# Fitting a nanobody to an SH3b domain-containing protein

A tryptophan in a loop is the landmark of this site on the SH3b domain-containing protein from Streptomyces termitum. The starting nanobody surrounds it with side chains from its framework and its binding loops, CDR1, CDR2 and CDR3. All structures and binding outcomes here are computed predictions, not laboratory measurements.

Target sequence: MAVKYYPVAPGYRLNVRSGPGTHYPVVRVLAEGATVPVHCQKPGEWVTGPYGTSCVWDSIGAGQYVSDSYVRTGSDGYVAPRCA

Starting nanobody: EVQLVESGGGQVETGGSLRLSCQASGSLSSIDVMAWFRQRPGKEREFVATIISATGSTTYGSSVKGRFTISRDNAKSTVYLQMNSLKPEDTAVYYCYALDERGISWGQGTQVTVSS

Folding the sequences together gives this model.
Amino acid sequence: MAVKYYPVAPGYRLNVRSGPGTHYPVVRVLAEGATVPVHCQKPGEWVTGPYGTSCVWDSIGAGQYVSDSYVRTGSDGYVAPRCA
Amino acid sequence: EVQLVESGGGQVETGGSLRLSCQASGSLSSIDVMAWFRQRPGKEREFVATIISATGSTTYGSSVKGRFTISRDNAKSTVYLQMNSLKPEDTAVYYCYALDERGISWGQGTQVTVSS
Repeated sequence: MAVKYYPVAPGYRLNVRSGPGTHYPVVRVLAEGATVPVHCQKPGEWVTGPYGTSCVWDSIGAGQYVSDSYVRTGSDGYVAPRCA
Repeated sequence: EVQLVESGGGQVETGGSLRLSCQASGSLSSIDVMAWFRQRPGKEREFVATIISATGSTTYGSSVKGRFTISRDNAKSTVYLQMNSLKPEDTAVYYCYALDERGISWGQGTQVTVSS
């Protein structure tokens, strides 16, 4: 199945990290209105964002992770395969 | 979907202790994350404590850190929340949470009431 794109919460710029937590370096920042490809998901640091408190992190590319708490997937759980 | 059953709630005086239990259907090794949340009267559900299965790593909400301890017993498929030095502000319904590859499961909740 093709990778689905999901919008970042309206009004937010979003840090993209090299791993699933805020202690990983920011590798780029997504502008307001961004949409992201969610390739796979894995648990990591708990983050509170506009869609609630979540430990789910979305891999949006090689070495690129965002907290699912800022991504409108329409689901609290996984919407993509778990990362290997 | 994992079935979760909480127990161990009740009424206790300020400064007292309680231990909550959450029994999961099936093996804890198939569950990515176990956690406790609580809902205080008139408030939204808030994070309390978590344990990540792969690493055994634990994390706590700032209001409970140093007083609450999450642990697990894999043989019993059970996760515990040891609550010490309880305060009236800890009064809430406590919910067990599990994340596995099928999604998120919540328990029914158990009431904890801390009297002054």

Numbering runs sequentially along each chain, not by an antibody scheme. Every substitution is in the nanobody, and each mutant is built on and compared with the current lead, initially the starting design.

## T50→V/E101→Q

T50 in CDR2 packs against and hydrogen-bonds to target W46, while E101 in CDR3 forms a salt bridge with target R82. What happens with valine and glutamine in their places?

Predicted affinity decreases sharply, and no reliable binding pose emerges. Both substitutions roughly preserve shape, so the missing hydroxyl, the missing charge or both may be responsible.

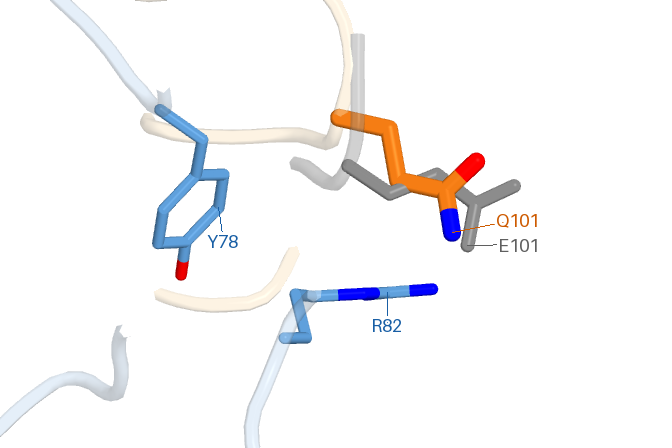
E101→Q near target Y78 and R82, with the old side chain gray, the new one orange and target residues blue. In every panel, a dashed line is a polar contact in that particular model; the description keeps to bonds found in a majority of the models.

## V33→I/L99→Y

V33 in CDR1 rests against target P43 and C55, and L99 in CDR3 against target Y78. How do the larger isoleucine and tyrosine fare?

The pair brings a large decrease in predicted affinity and leaves the nanobody's placement uncertain. Crowding at either position is plausible.

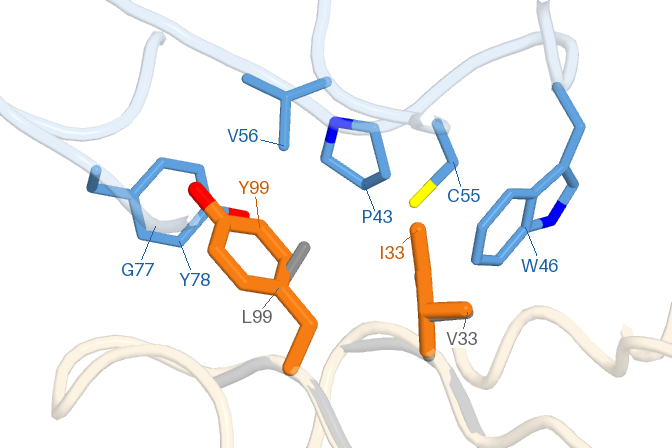
V33→I/L99→Y laid onto the current lead's pose, near target P43, C55 and Y78.

## D32→W

D32 in CDR1 hydrogen-bonds to target Y78 and forms a salt bridge with target R82. What does tryptophan do here?

Predicted affinity decreases steeply, with no dependable pose to inspect. The bulky, neutral ring cannot form the salt bridge, which may explain the loss.

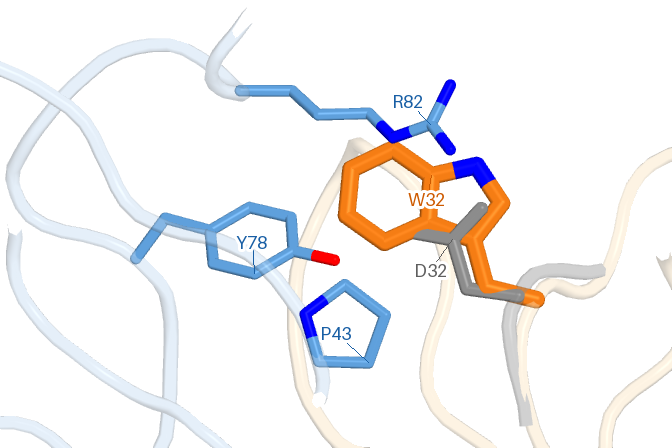
D32→W beside target P43, Y78 and R82.

## A35→V/Y97→M

A35 in CDR1 and Y97 in CDR3 both lie against target W46. What if the first grows to valine and the second becomes methionine?

This mutant's predicted affinity decreases greatly, and its contacts are unresolved. Valine may crowd the tryptophan, or methionine may fit it poorly.

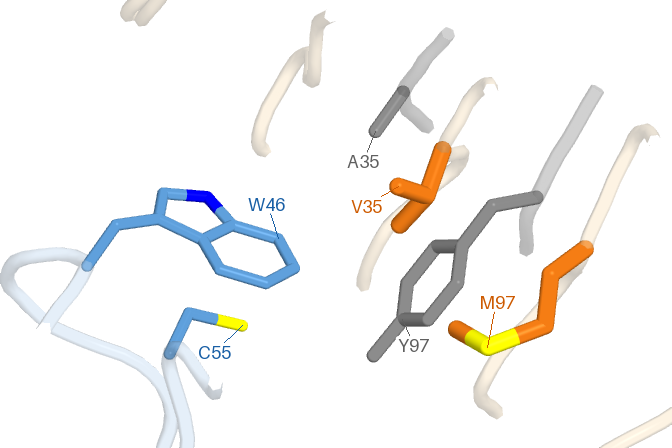
A35→V/Y97→M with target W46 and C55.

## V33→G/E101→T

What follows when glycine replaces V33, which touches target P43 and C55, and threonine replaces E101, the partner of target R82?

A large decrease in predicted affinity follows, without a trustworthy pose. Glycine has no side chain to pack and threonine has no charge, so either could contribute.

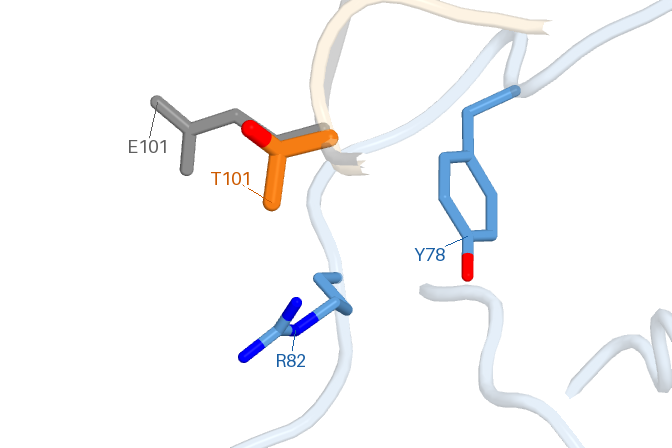
E101→T near target Y78 and R82.

## D32→L

Leucine branches like aspartate but is nonpolar. How does it compare with D32, which engages target Y78 and R82?

Predicted affinity decreases heavily, and the complex cannot be modelled with confidence. Similar shape appears insufficient without the carboxylate.

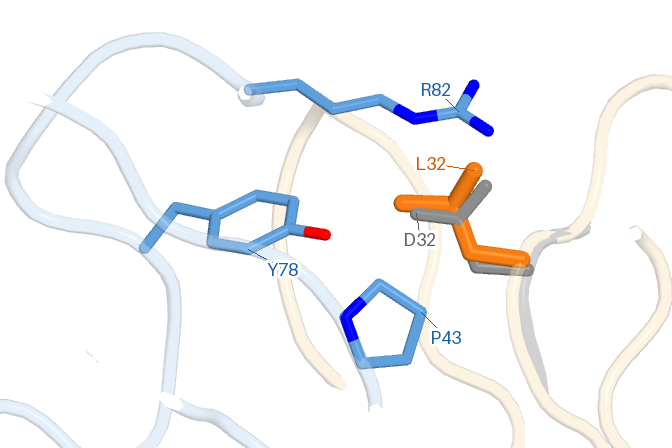
D32→L beside target P43, Y78 and R82.

## D32→L/D100→L

D100 in CDR3 only grazes target Y78. What happens if it becomes leucine along with D32, the partner of target Y78 and R82?

Again predicted affinity decreases sharply and the pose is uncertain. D32→L already does this alone, so little can be learned about position 100.

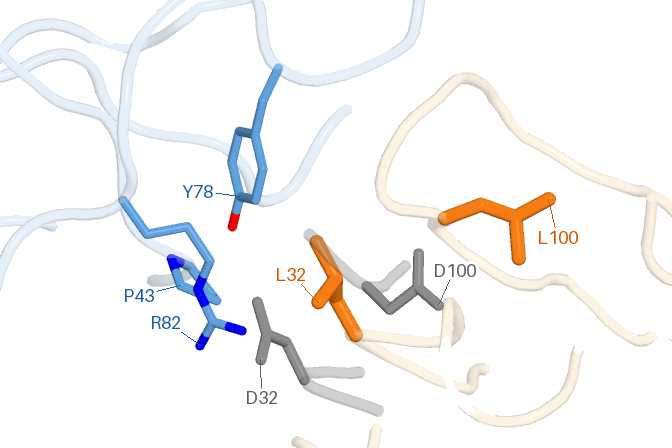
D32→L/D100→L with target P43, Y78 and R82.

## D32→S/L99→M

D32 and L99 meet target Y78 through hydrogen bonding and packing, respectively. What comes of a small, polar serine and a flexible methionine?

The result is a steep decrease in predicted affinity, with no settled pose. Serine can hydrogen-bond but cannot balance the charge of target R82, and methionine may add a cost of its own.

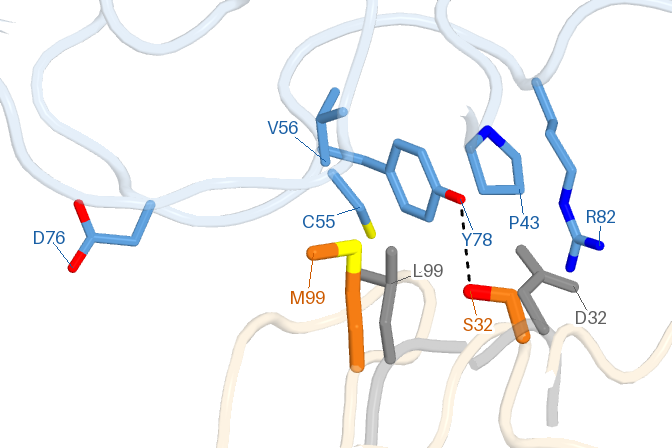
D32→S/L99→M near target C55, V56, Y78 and R82.

## V33→N/I52→R

V33 sits against target P43 and C55, while I52 in CDR2 brushes target G44. How do asparagine and arginine perform there?

Predicted affinity decreases, though less severely than in the preceding mutants. No clear pose shows why, but a polar amide may suit the nonpolar proline and cysteine poorly.

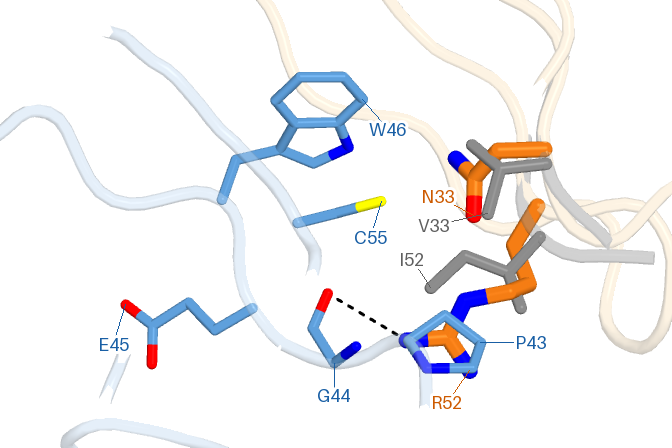
V33→N/I52→R near target P43, G44, E45 and C55.

## D32→Y

What if tyrosine, with its ring and hydroxyl, takes over from D32 beside target Y78 and R82?

There is a large decrease in predicted affinity, and no convincing pose. Like tryptophan, leucine and serine, tyrosine is neutral, which suggests that charge matters here.

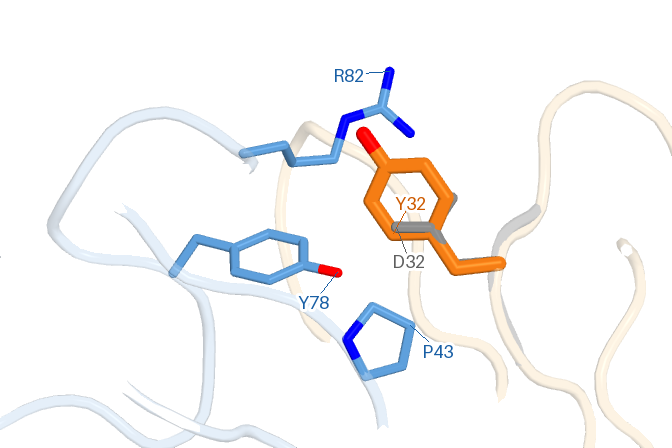
D32→Y laid onto the current lead's pose, beside target P43, Y78 and R82.

## D32→M/E101→D

D32 and E101 both pair with target R82. What is the effect of methionine at the first and a shorter acid at the second?

Predicted affinity decreases strongly, and the binding geometry is unclear. Removing the charge at 32 could suffice to explain this, so aspartate at 101 cannot be judged separately.

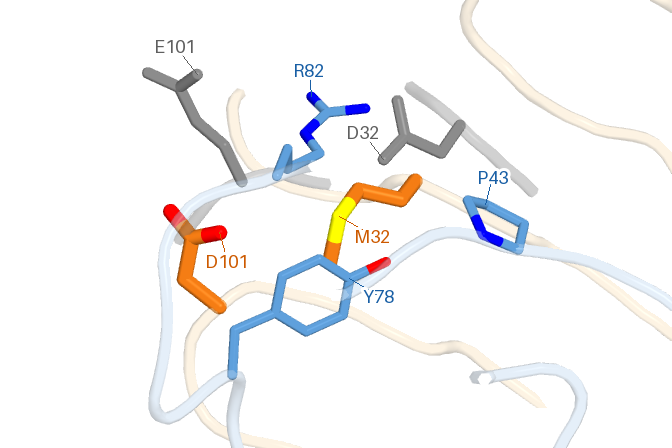
D32→M/E101→D with target P43, Y78 and R82.

## D100→E/I104→V

In CDR3, D100 skims target Y78 and I104 lies against target D76 and G77. What happens when the acid lengthens and the nonpolar side chain shortens?

Predicted affinity increases greatly, and this mutant becomes the current lead. E100 still only skims target Y78, while V104 packs against target D76. Elsewhere, framework residue F37 gains contact with target T53, and L99 with target V56. The smaller valine may let the nanobody settle closer, although neither substitution is tested alone.

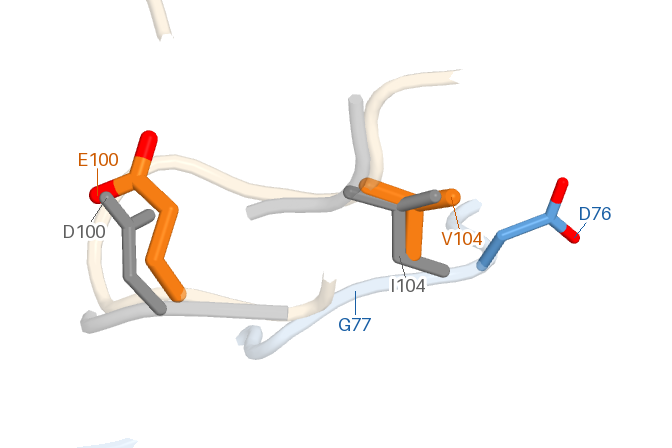
D100→E/I104→V with target D76 and G77.

## M34→V/Y97→I

M34 in CDR1 has no consistent target contact, whereas Y97 leans on target W46. How does the nanobody respond to valine and isoleucine there?

An increase in predicted affinity makes this the current lead. I97 keeps the contact with target W46, and L99 now reaches target C55. E101 trades its packing on target R82 for packing and a backbone-to-backbone hydrogen bond with target Y78. CDR3 seems to seat differently, through either substitution or both.

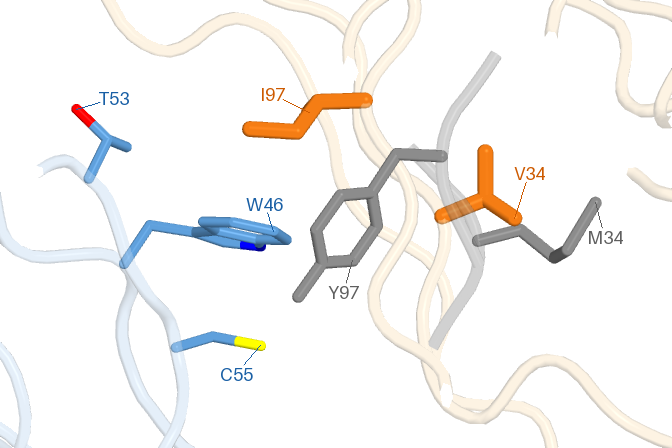
M34→V/Y97→I near target W46, T53 and C55.

## I52→Y

In the current lead, I52 makes no lasting contact with the target. What does tyrosine change?

Predicted affinity increases, and the substitution is carried forward. Y52 packs against target P43 and G44 and hydrogen-bonds to the backbone of that glycine. Glycine leaves its backbone accessible, which probably suits a long, flat side chain with a polar tip.

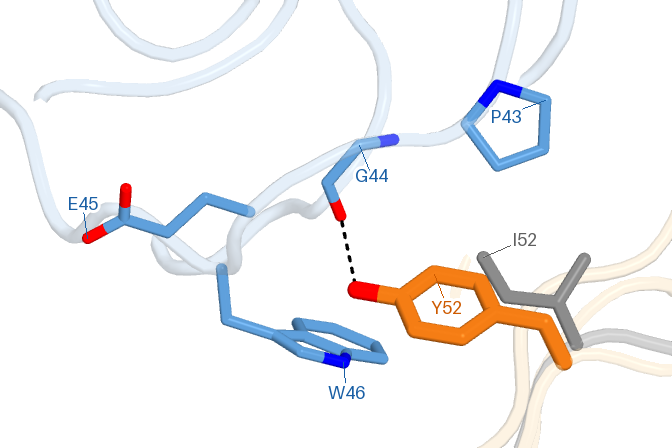
I52→Y beside target P43, G44, E45 and W46.

## G103→E

G103 in CDR3 lightly touches target D76 and G77. What if it becomes glutamate?

Predicted affinity decreases sharply. E103 touches the same residues just as lightly, and the nanobody's R102 gains a backbone hydrogen bond with target G77, so the contacts do not explain the loss. Repulsion from target D76 or strain in the loop is possible.

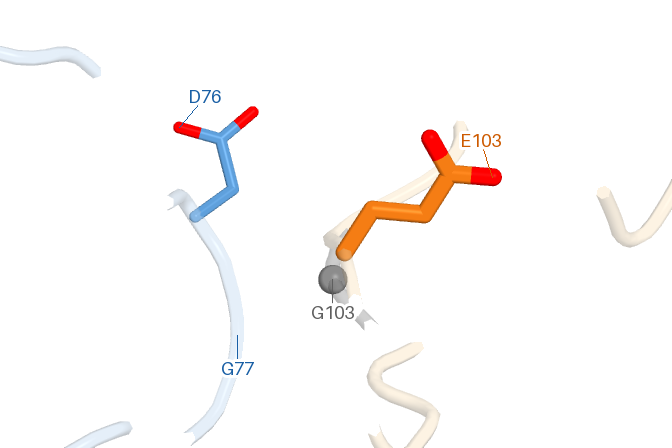
G103→E near target D76 and G77.

## Y52→V/R102→Y

Y52 engages target P43 and G44, while R102 in CDR3 grazes target S75, D76 and G77. How do valine at 52 and tyrosine at 102 compare?

Together they cause a large decrease in predicted affinity. V52 loses steady contact with the target, and Y102 remains as peripheral as the arginine. The lost packing and hydrogen bond at 52 are a likely cause, though the lost charge at 102 may matter too.

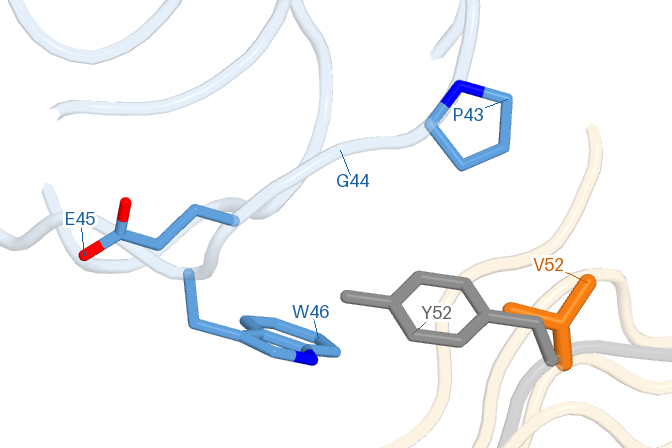
Y52→V beside target P43, G44, E45 and W46.

## R102→H/G103→N

R102 and G103 make only glancing contact with the target loop around D76 and G77. What do histidine and asparagine bring?

Predicted affinity decreases steeply. The new side chains also make only faint contact, and E101 stops packing against target Y78. Both mutants that replace G103 fare poorly, hinting that CDR3 needs glycine's flexibility, but histidine may share the blame.

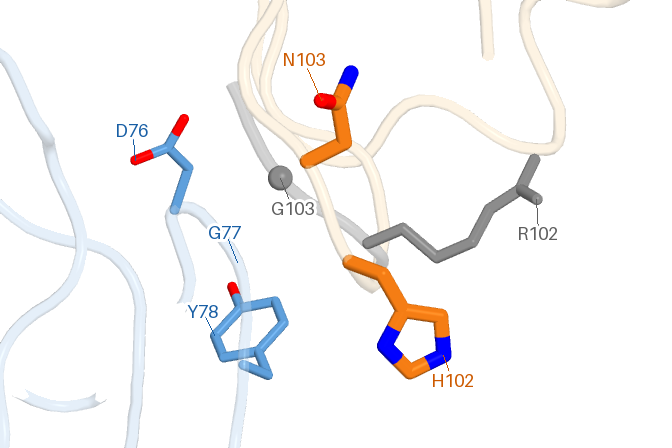
R102→H/G103→N with target D76, G77 and Y78.

## L99→I

L99 nestles against target C55, V56 and Y78. What happens with its isomer, isoleucine?

The decrease in predicted affinity is large. Of those partners, I99 retains only Y78. V33 loses contact with target W46, and E101 loses its packing and backbone hydrogen bond with target Y78, although D32 gains packing on target R82. Branching nearer the backbone probably spoils the fit and shifts neighboring contacts.

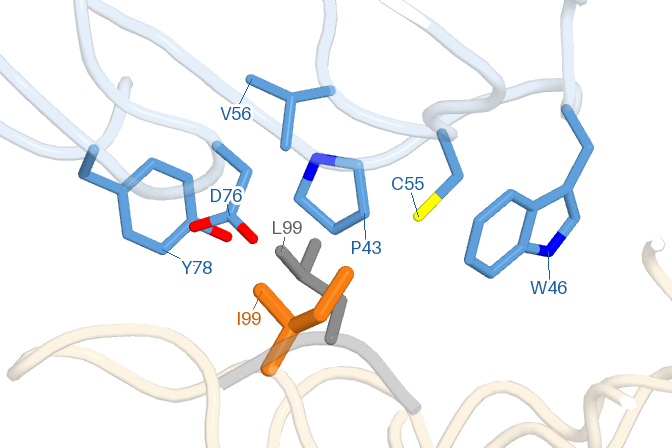
L99→I near target W46, C55, V56 and Y78.

## What this target wants from a binder

The best design carries M34→V/I52→Y/Y97→I/D100→E/I104→V. Its interface is modelled with confidence, and its predicted affinity is far above that of the start.

Final nanobody: EVQLVESGGGQVETGGSLRLSCQASGSLSSIDVVAWFRQRPGKEREFVATIYSATGSTTYGSSVKGRFTISRDNAKSTVYLQMNSLKPEDTAVYYCIALEERGVSWGQGTQVTVSS

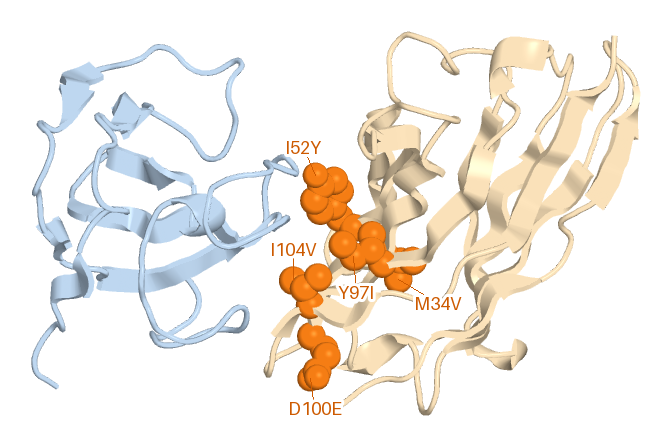
The final complex, with the target pale blue, the nanobody pale orange and side chains that differ from the start as orange spheres.

The predictions favor a largely nonpolar cradle for target W46, built from the nanobody's V33, A35, F37, F47 and I97, with T50 adding a hydrogen bond. Alongside it, they favor tyrosine at 52 to reach target P43 and G44, and leucine at 99 to span target C55, V56 and Y78. Framework residues F37 and W106 cover target T53.

Around target Y78 and R82, the favored side chains are acidic. The evidence is strongest for D32, since E101 is only ever changed alongside another residue. Near target D76, the predictions favor glycine at 103 and, in combination with E100, valine at 104.

They argue against neutral residues at 32, isoleucine at 99 and glutamate at 103. Even an isomer, or a change at a residue that hardly meets the target, can carry a large cost in predicted affinity.